# Fitting a nanobody to gluconate 5-dehydrogenase

How does a binder grip a surface where charges of both signs lie among hydrophobic side chains and exposed backbone? Each polar group it covers gives up water and needs a partner in return. That is the problem posed by this site on gluconate 5-dehydrogenase from Myxococcota.

Target: MSALDAFRLDGKVALVTGGSRGIGRAIADALRDAGAEVWVTSRTAEGAERAVRGTRLKGATCDVSDAAQVEALFERVGDVDVLVCAAGLSSAGRASEVSPGEMRRMHEIHVLGALACAQRAHASMKARGGGSILLVTSVWGLAGQPGTLPYGAAKAALAHSVKVLALEWARDGVRVNGLAPGFVETAMTAEVGEPVKEKLLSRVPLRRAAEPDEMAGPALLLCSPAGSYVTGHILVADGGERAR

Starting nanobody: QVQLVESGGGLVQTGGSLRLSCAASGRTFSDYAMGWFRQAPGKEREFVSSIDGDEGYTFYANSVKGRFTISRDNAKNTVYLQMNSLKAEDTAVYYCAAISEGLSGSRFAENWAYWGQGTQVTVSS

The two are predicted to dock like this:
Amino acid sequence: MSALDAFRLDGKVALVTGGSRGIGRAIADALRDAGAEVWVTSRTAEGAERAVRGTRLKGATCDVSDAAQVEALFERVGDVDVLVCAAGLSSAGRASEVSPGEMRRMHEIHVLGALACAQRAHASMKARGGGSILLVTSVWGLAGQPGTLPYGAAKAALAHSVKVLALEWARDGVRVNGLAPGFVETAMTAEVGEPVKEKLLSRVPLRRAAEPDEMAGPALLLCSPAGSYVTGHILVADGGERAR
Amino acid sequence: QVQLVESGGGLVQTGGSLRLSCAASGRTFSDYAMGWFRQAPGKEREFVSSIDGDEGYTFYANSVKGRFTISRDNAKNTVYLQMNSLKAEDTAVYYCAAISEGLSGSRFAENWAYWGQGTQVTVSS
Repeated sequence: MSALDAFRLDGKVALVTGGSRGIGRAIADALRDAGAEVWVTSRTAEGAERAVRGTRLKGATCDVSDAAQVEALFERVGDVDVLVCAAGLSSAGRASEVSPGEMRRMHEIHVLGALACAQRAHASMKARGGGSILLVTSVWGLAGQPGTLPYGAAKAALAHSVKVLALEWARDGVRVNGLAPGFVETAMTAEVGEPVKEKLLSRVPLRRAAEPDEMAGPALLLCSPAGSYVTGHILVADGGERAR
Repeated sequence: QVQLVESGGGLVQTGGSLRLSCAASGRTFSDYAMGWFRQAPGKEREFVSSIDGDEGYTFYANSVKGRFTISRDNAKNTVYLQMNSLKAEDTAVYYCAAISEGLSGSRFAENWAYWGQGTQVTVSS
């Protein structure tokens, strides 16, 4: 069997929370192209429908911070062989102005939302003899960045959760890993002024933002049989930023 | 390019209400998160509220939480700020702003790409 065959997901079911756009969508497309049946979520029915129109992706509505919606999501999708938790949003603001409520909200969405999905997926995977869980983290959960306290703190907690879940669930045949993206190209980077963009990129040795689909290969490695001996790892894809 | 035009400002008594509107033109409105900032004389422009393009997550400054409500109508390419229980401290020029979808949680004005001209809100006792 070639090493390339190990990246195939034929006959597998994958669920990508937050997979309607951005990094989550790029991961969802790669899992589909590797042969998986792929579900993506959005917080709204309109967003989910728009994301899958004219594609082979399946869409569902889910706010991952709502336990009842997570339960309904897994009842609709059924058994899951691959879970990718990419749902969430970022925030930015001065630490001196951060409210306790904003801290709790980021934690609820990023940490508790991912945990709720992971617990449901794990129960099914354990009963079926294994599976793979990928938590999309952030370099800002591994290293500090001014202005990112609520988001960064939540992503740091999520990164730690990768390690604990991997250790506990290894005996069930379930691998748990993280992907920590660095600076990824968005519509925002096309619209910021050149001095701001140059400052952001000055810390990136590759001297460019990543495209969203540059997260797809790392994710596919971790989610597929190609990553069969990889668990508890946070793969940093940041153009070299954290190597310094 | 996105062009943003605010309306609905004016003079109101303490405890009163106003609704601000911001009409967007140019690119697809649903691709942007929309927000409101305000600037009182002699002060920095400060974040008030924002909303995702899919009418998803909303954000509020602590000073307005519970009193102001942001909403959007994608069919009309318009974002609204309903301001209730107005206080003298709410007196400012209110600016509509747009940023890429997914970045609606940024409270830093310098991260927002497009801005309106502003509309004056004056709260008198």

None of these binders has been made or tested; structures and binding effects alike are predictions. Numbering runs sequentially along each chain, without an antibody scheme. Substitutions are always in the binder, and each variant is compared with the working design, the best so far.

## Arginine in place of Ser106, tyrosine in place of Arg107

In CDR3, Ser106 grazes the target's Ala92. Arg107 bonds to Ala92 backbone to backbone, rests on Gly93 and forms a salt bridge with Glu102. Would this variant bind more weakly or more strongly?

Far more weakly, the prediction says, with no reliable pose. Losing the salt bridge may matter, but the substitutions cannot be judged separately.

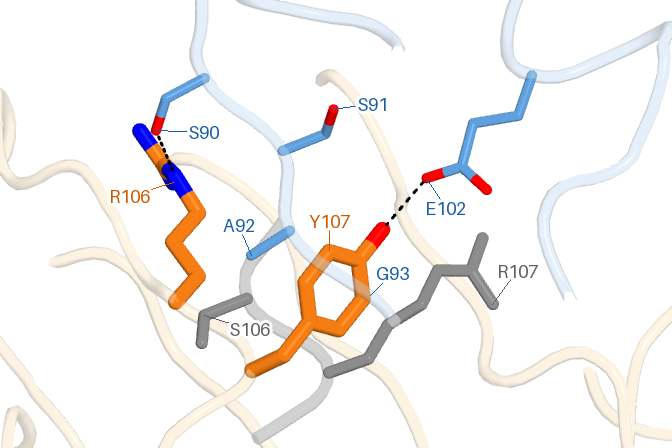
Arginine at 106 and tyrosine at 107 near target Ala92, Gly93 and Glu102, with old side chains gray, new ones orange and target residues blue. Only one of the repeated predictions is pictured each time, with dashes for its possible hydrogen bonds; the text counts only contacts that most of the models share.

## Arginine in place of Tyr114

Tyr114, in CDR3, lies against the target's Glu191. Is arginine a good idea here?

It is: predicted affinity rises. Arg114 forms a salt bridge with Glu191, and binder Asp54 gains one with target Arg21. A positive charge probably suits the carboxylate better than a ring does. This becomes the working design.

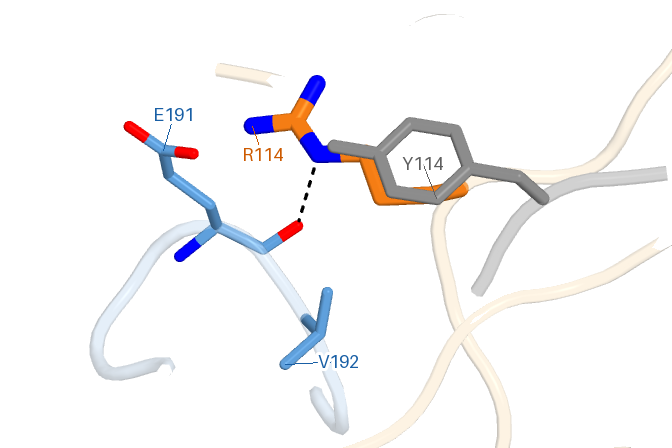
Arginine in place of Tyr114, beside target Glu191 and Val192.

## Phenylalanine in place of Leu103

Leu103, in CDR3, only brushes the target's Ser90. Would phenylalanine improve the working design?

No, the predicted change is lateral. The ring skims target Ser90, Thr186 and Met188, apparently too lightly to matter. Leucine stays.

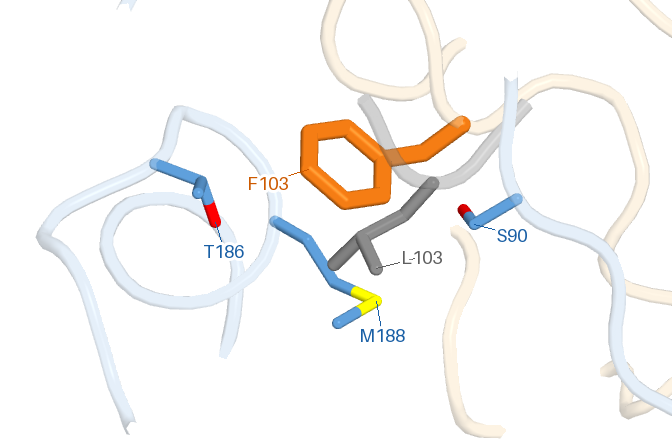
Phenylalanine in place of Leu103, near target Ser90, Thr186 and Met188.

## Arginine in place of Tyr57

Tyr57, in CDR2, nestles against the target's Arg43, Leu89 and Ile109. Weaker or stronger with arginine?

Weaker, as modelled. Arginine keeps those neighbours but brings its charge close to Arg43, and repulsion is the likely cost. Tyrosine stays.

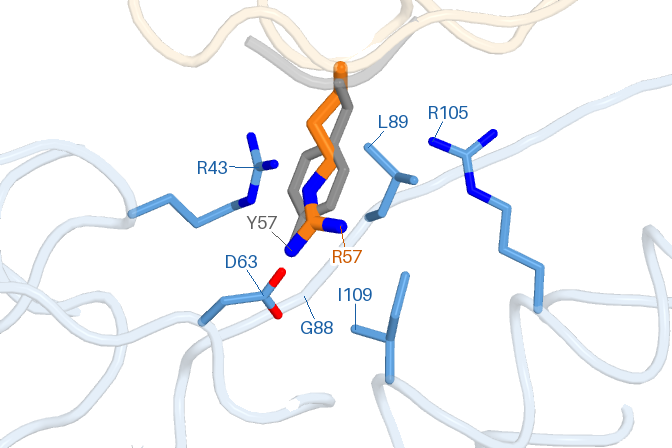
Arginine in place of Tyr57, among target Arg43, Leu89 and Ile109.

## Tyrosine in place of Asp31, phenylalanine in place of Glu110

Asp31, in CDR1, pairs with the target's Arg21, while Glu110, in CDR3, has no lasting contact. Would two aromatics weaken binding or strengthen it?

Predicted binding falls steeply, and no convincing pose emerges. The lost charges or the added bulk could be responsible.

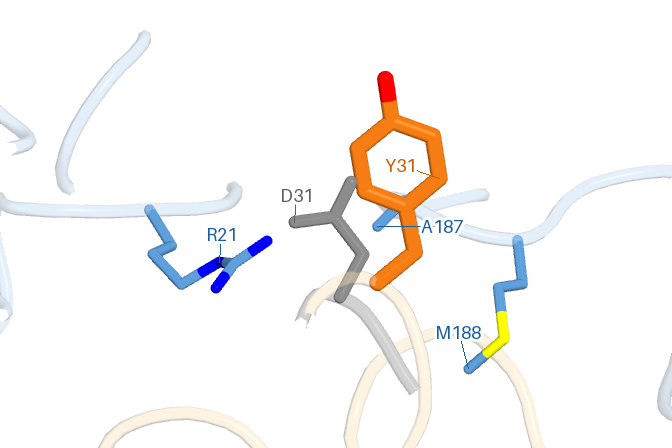
Tyrosine in place of Asp31, overlaid on the earlier pose near target Arg21, Ala187 and Met188.

## Tyrosine in place of Asp54, arginine in place of Tyr57

Asp54, in CDR2, forms salt bridges with the target's Arg21 and Arg50 and a backbone hydrogen bond to Thr44. Tyr57 lies against target Arg43, Leu89 and Ile109. Good idea or bad?

Bad: computed binding drops sharply, leaving no dependable pose. Arg57 alone costs less, which suggests that replacing the acid adds to the damage.

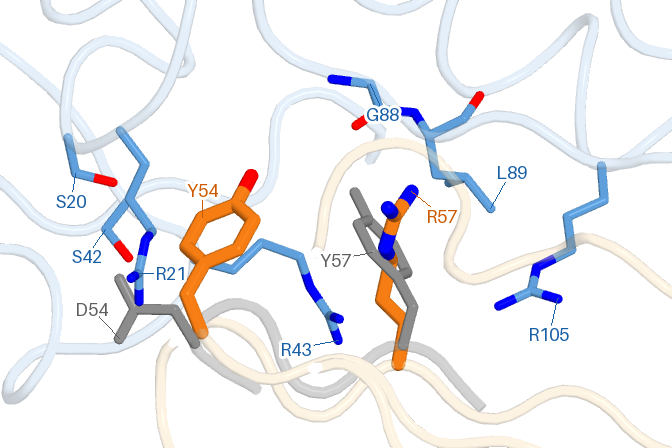
Tyrosine at 54 and arginine at 57, overlaid on the earlier pose near target Arg21, Arg43 and Leu89.

## Serine in place of Glu55

Glu55, in CDR2, hydrogen-bonds to the target's Ser42 and Arg43. Would serine be an improvement?

No, a predicted setback. Ser55 keeps a backbone bond to Arg43, and binder Gly56 adds one, but the glutamate's other bonds vanish. Serine is probably too short to make them.

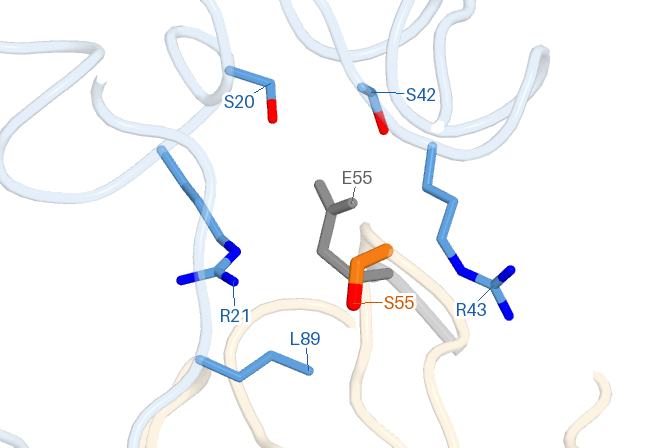
Serine in place of Glu55, near target Arg21, Ser42 and Arg43.

## Aspartate in place of Gly56, asparagine in place of Phe108

Gly56, in CDR2, grazes the target's Arg43. Phe108, in CDR3, covers target Ala92, Gly93 and Gly147. Weaker or stronger?

Much weaker in the model, with no trustworthy pose. Asparagine may cover that flat patch poorly, though losing a flexible glycine could also hurt.

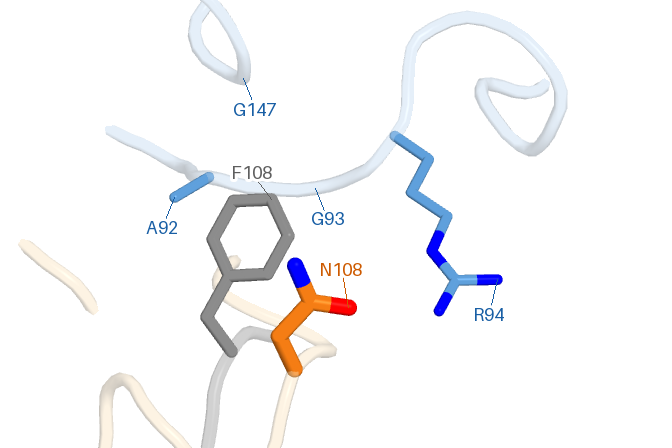
Asparagine in place of Phe108, by target Ala92, Gly93, Arg94 and Gly147.

## Tyrosine in place of both Asn111 and Arg114

In CDR3, Asn111 brushes the target's Ala92 and Arg114 pairs with its Glu191. Would this variant bind more weakly or more strongly?

More weakly, by prediction. Tyr111 reaches target Val196, and Tyr114 hydrogen-bonds to Glu191 without a salt bridge. Target Arg21 trades binder Asp54 for Asp52. The result fits the earlier preference for arginine at 114, though Tyr111 may contribute.

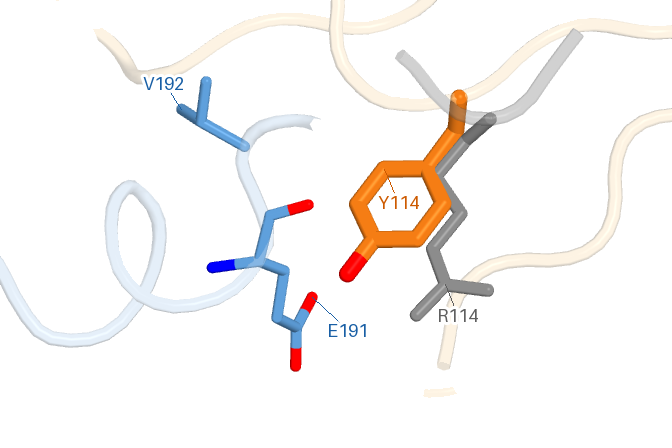
Tyrosine in place of Arg114, beside target Glu191 and Val192.

## Methionine in place of Ala33

Ala33, in CDR1, makes no steady contact with the target. Is methionine a good idea?

No, expected affinity plunges. Methionine makes no steady contact either, so contacts cannot explain this. Perhaps it crowds the binder's own loops.

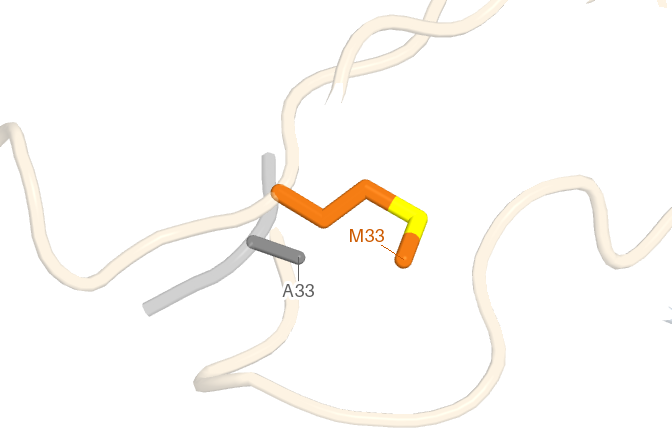
Methionine in place of Ala33, with no target residue close enough to draw.

## Glutamate in place of Ser100, valine in place of Leu103

In CDR3, Ser100 hydrogen-bonds to the target's Thr186, and Leu103 skims its Ser90. Would this pair improve matters?

No, it is a large predicted setback. Glu100 presses on target Thr186 and Met188 without the hydrogen bond, while Val103 still skims Ser90. Binder Gly102 loses its bond to Ser90. A partly buried, unpaired charge is one plausible cause.

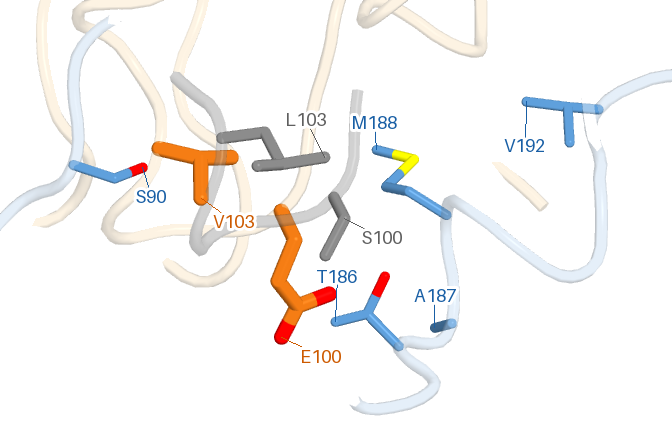
Glutamate at 100 and valine at 103, near target Ser90, Thr186 and Met188.

## Tryptophan in place of Phe108

Phe108 lies across the target's Ala92, Gly93 and Gly147. Weaker or stronger with a larger ring?

Far weaker, as computed. Tryptophan touches the same residues, so the contacts offer no explanation. The space may fit phenylalanine too closely to admit more bulk.

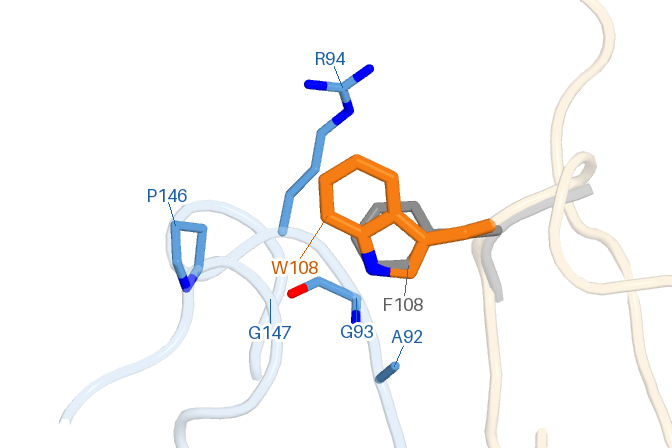
Tryptophan in place of Phe108, by target Ala92, Gly93 and Gly147.

## Glycine in place of both Ile99 and Ala113

In CDR3, Ile99 grazes the target's Met188, and Ala113 now has no lasting contact. Would removing both side chains weaken binding or strengthen it?

Strengthen it, the model says. Both glycines lightly touch target Val192, Gly113 also approaches Gly193 and Pro195, and binder Tyr32 settles against target Glu191. The Arg114–Glu191 and Asp54–Arg21 salt bridges disappear, so the gain may come from a loop that seats better. Both glycines enter the working design.

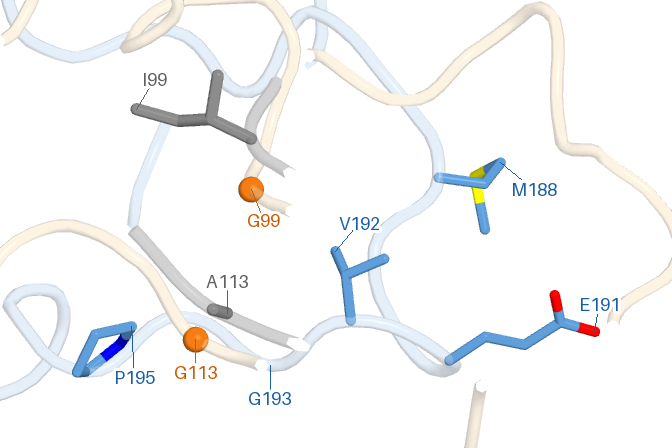
Glycines at 99 and 113, near target Met188, Val192, Gly193 and Pro195.

## Leucine in place of Asp31, tryptophan in place of Phe59

Asp31 by now has no steady partner, while Phe59, in CDR2, rests on the target's Leu89. Good idea or bad?

Good: predicted affinity climbs. Trp59 keeps Leu89 and hydrogen-bonds to the backbone of target Ser90, which also trades binder Gly102 for Gly105. Leu31 finds no steady contact. The indole NH is an appealing explanation, but neither substitution is tried alone. Both are carried forward.

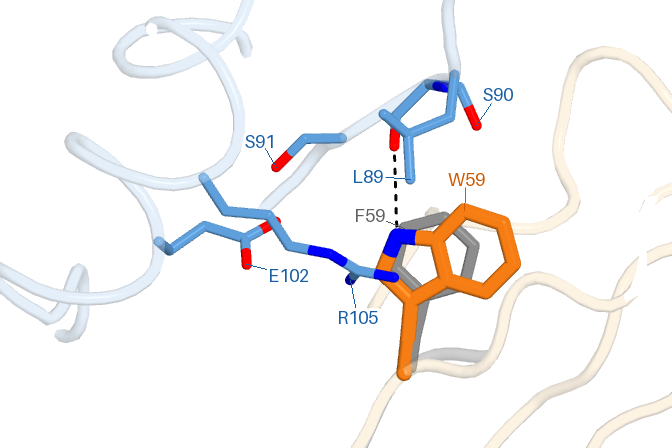
Tryptophan in place of Phe59, beside target Leu89 and Ser90.

## Serine in place of Asp52, asparagine in place of Phe108

Asp52, in CDR2, pairs with the target's Arg21, and Phe108 covers its Ala92, Gly93, Arg94 and Gly147. Would this variant be an improvement?

No, the predicted setback is severe, with no credible pose. Asn108 again accompanies a collapse, but the missing salt bridge could also be responsible.

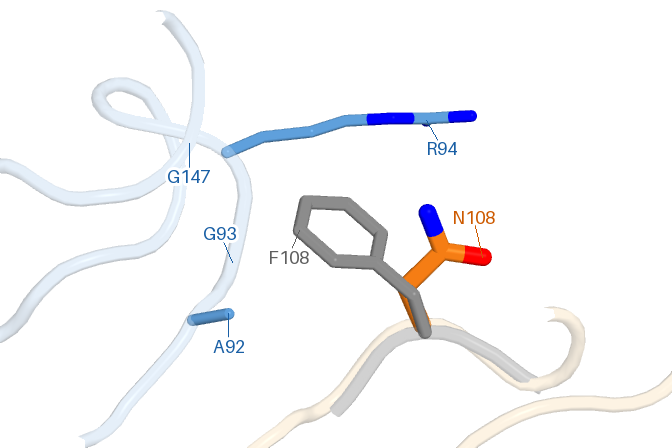
Asparagine in place of Phe108, near target Ala92, Gly93, Arg94 and Gly147.

## Valine in place of Gly53, phenylalanine in place of Leu103

Gly53, in CDR2, has no steady contact, and Leu103 brushes the target's Ser90 and Glu194. Weaker or stronger?

Neither, by prediction. Val53 meets target Arg21 and Phe103 meets Val196, but binder Thr28 and Tyr32 lose contacts with target Glu191. Gains and losses may cancel, and the working design stands.

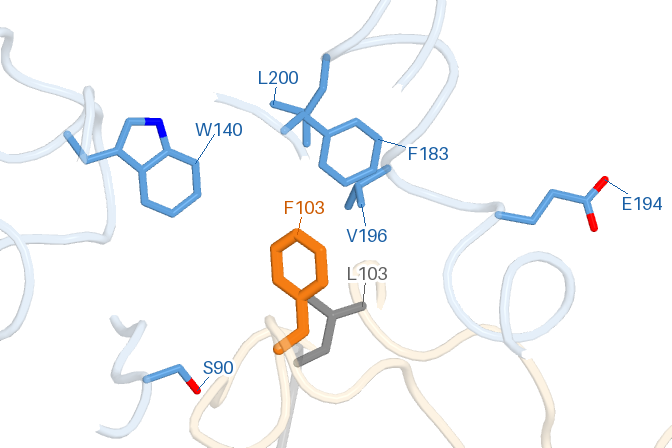
Phenylalanine in place of Leu103, near target Ser90, Glu194 and Val196.

## Isoleucine in place of Leu31, arginine in place of Glu55

Leu31 has no steady partner. Glu55 now hydrogen-bonds to the target's Ser20, Ser42 and Arg43 and lies against Arg21. Would this variant bind more weakly or more strongly?

More weakly, the model predicts. Ile31 reaches target Met188. Arg55 bonds to Arg43 and the Gly88 backbone, but loses both serines and sits near the like-charged Arg21. As with serine at 55, losing glutamate's hydrogen bonds is a likely cost.

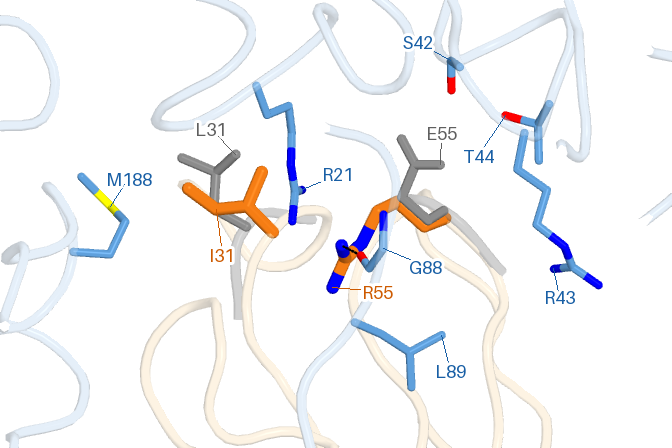
Isoleucine at 31 and arginine at 55, near target Arg21, Ser42, Arg43, Gly88 and Met188.

## What this target asks of a binder

The best design carries Leu31, Trp59, Gly99, Gly113 and Arg114. It is predicted to bind far better than the start, with a confidently modelled interface.

Final nanobody: QVQLVESGGGLVQTGGSLRLSCAASGRTFSLYAMGWFRQAPGKEREFVSSIDGDEGYTWYANSVKGRFTISRDNAKNTVYLQMNSLKAEDTAVYYCAAGSEGLSGSRFAENWGRWGQGTQVTVSS

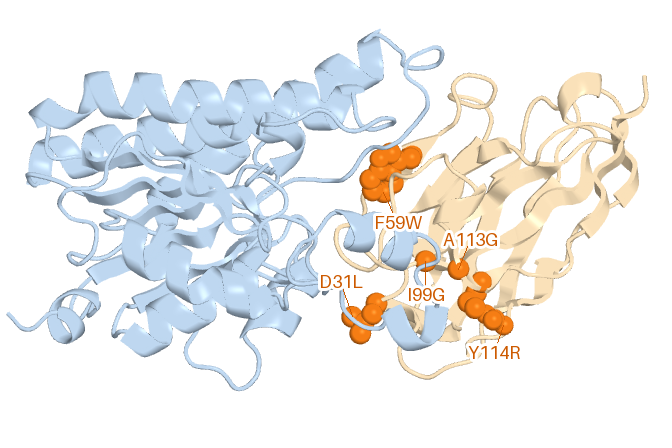
The final complex, target pale blue and binder pale orange, with side chains that differ from the start as orange spheres.

The predictions favor acids facing the target's arginine-rich patch. Binder Asp52, Asp54 and Glu101 pair with Arg21, Asp54 also pairs with Arg50, and Glu55 bonds to Ser20, Ser42 and Arg43.

Along the target's Leu89 to Arg94, they favor fitted aromatics and backbone hydrogen bonds. Binder Tyr57 and Trp59 rest on Leu89, Phe108 covers the patch around Gly93, and Arg107 bonds to Ala92 while pairing with target Glu102.

Near target Glu191 and Val192, they favor hydrogen bonds from binder Thr28, Tyr32 and the Val2 backbone, with glycines at 99 and 113 taken together. Arginine is preferred to tyrosine at 114, although it ends up lying against Val192 without its salt bridge.

They argue against positive charge at binder positions 55 and 57, a shorter side chain at 55, and extra bulk at 33 or 108. Phenylalanine at 103 brings no predicted gain, so added contact alone is a poor reason to keep a substitution.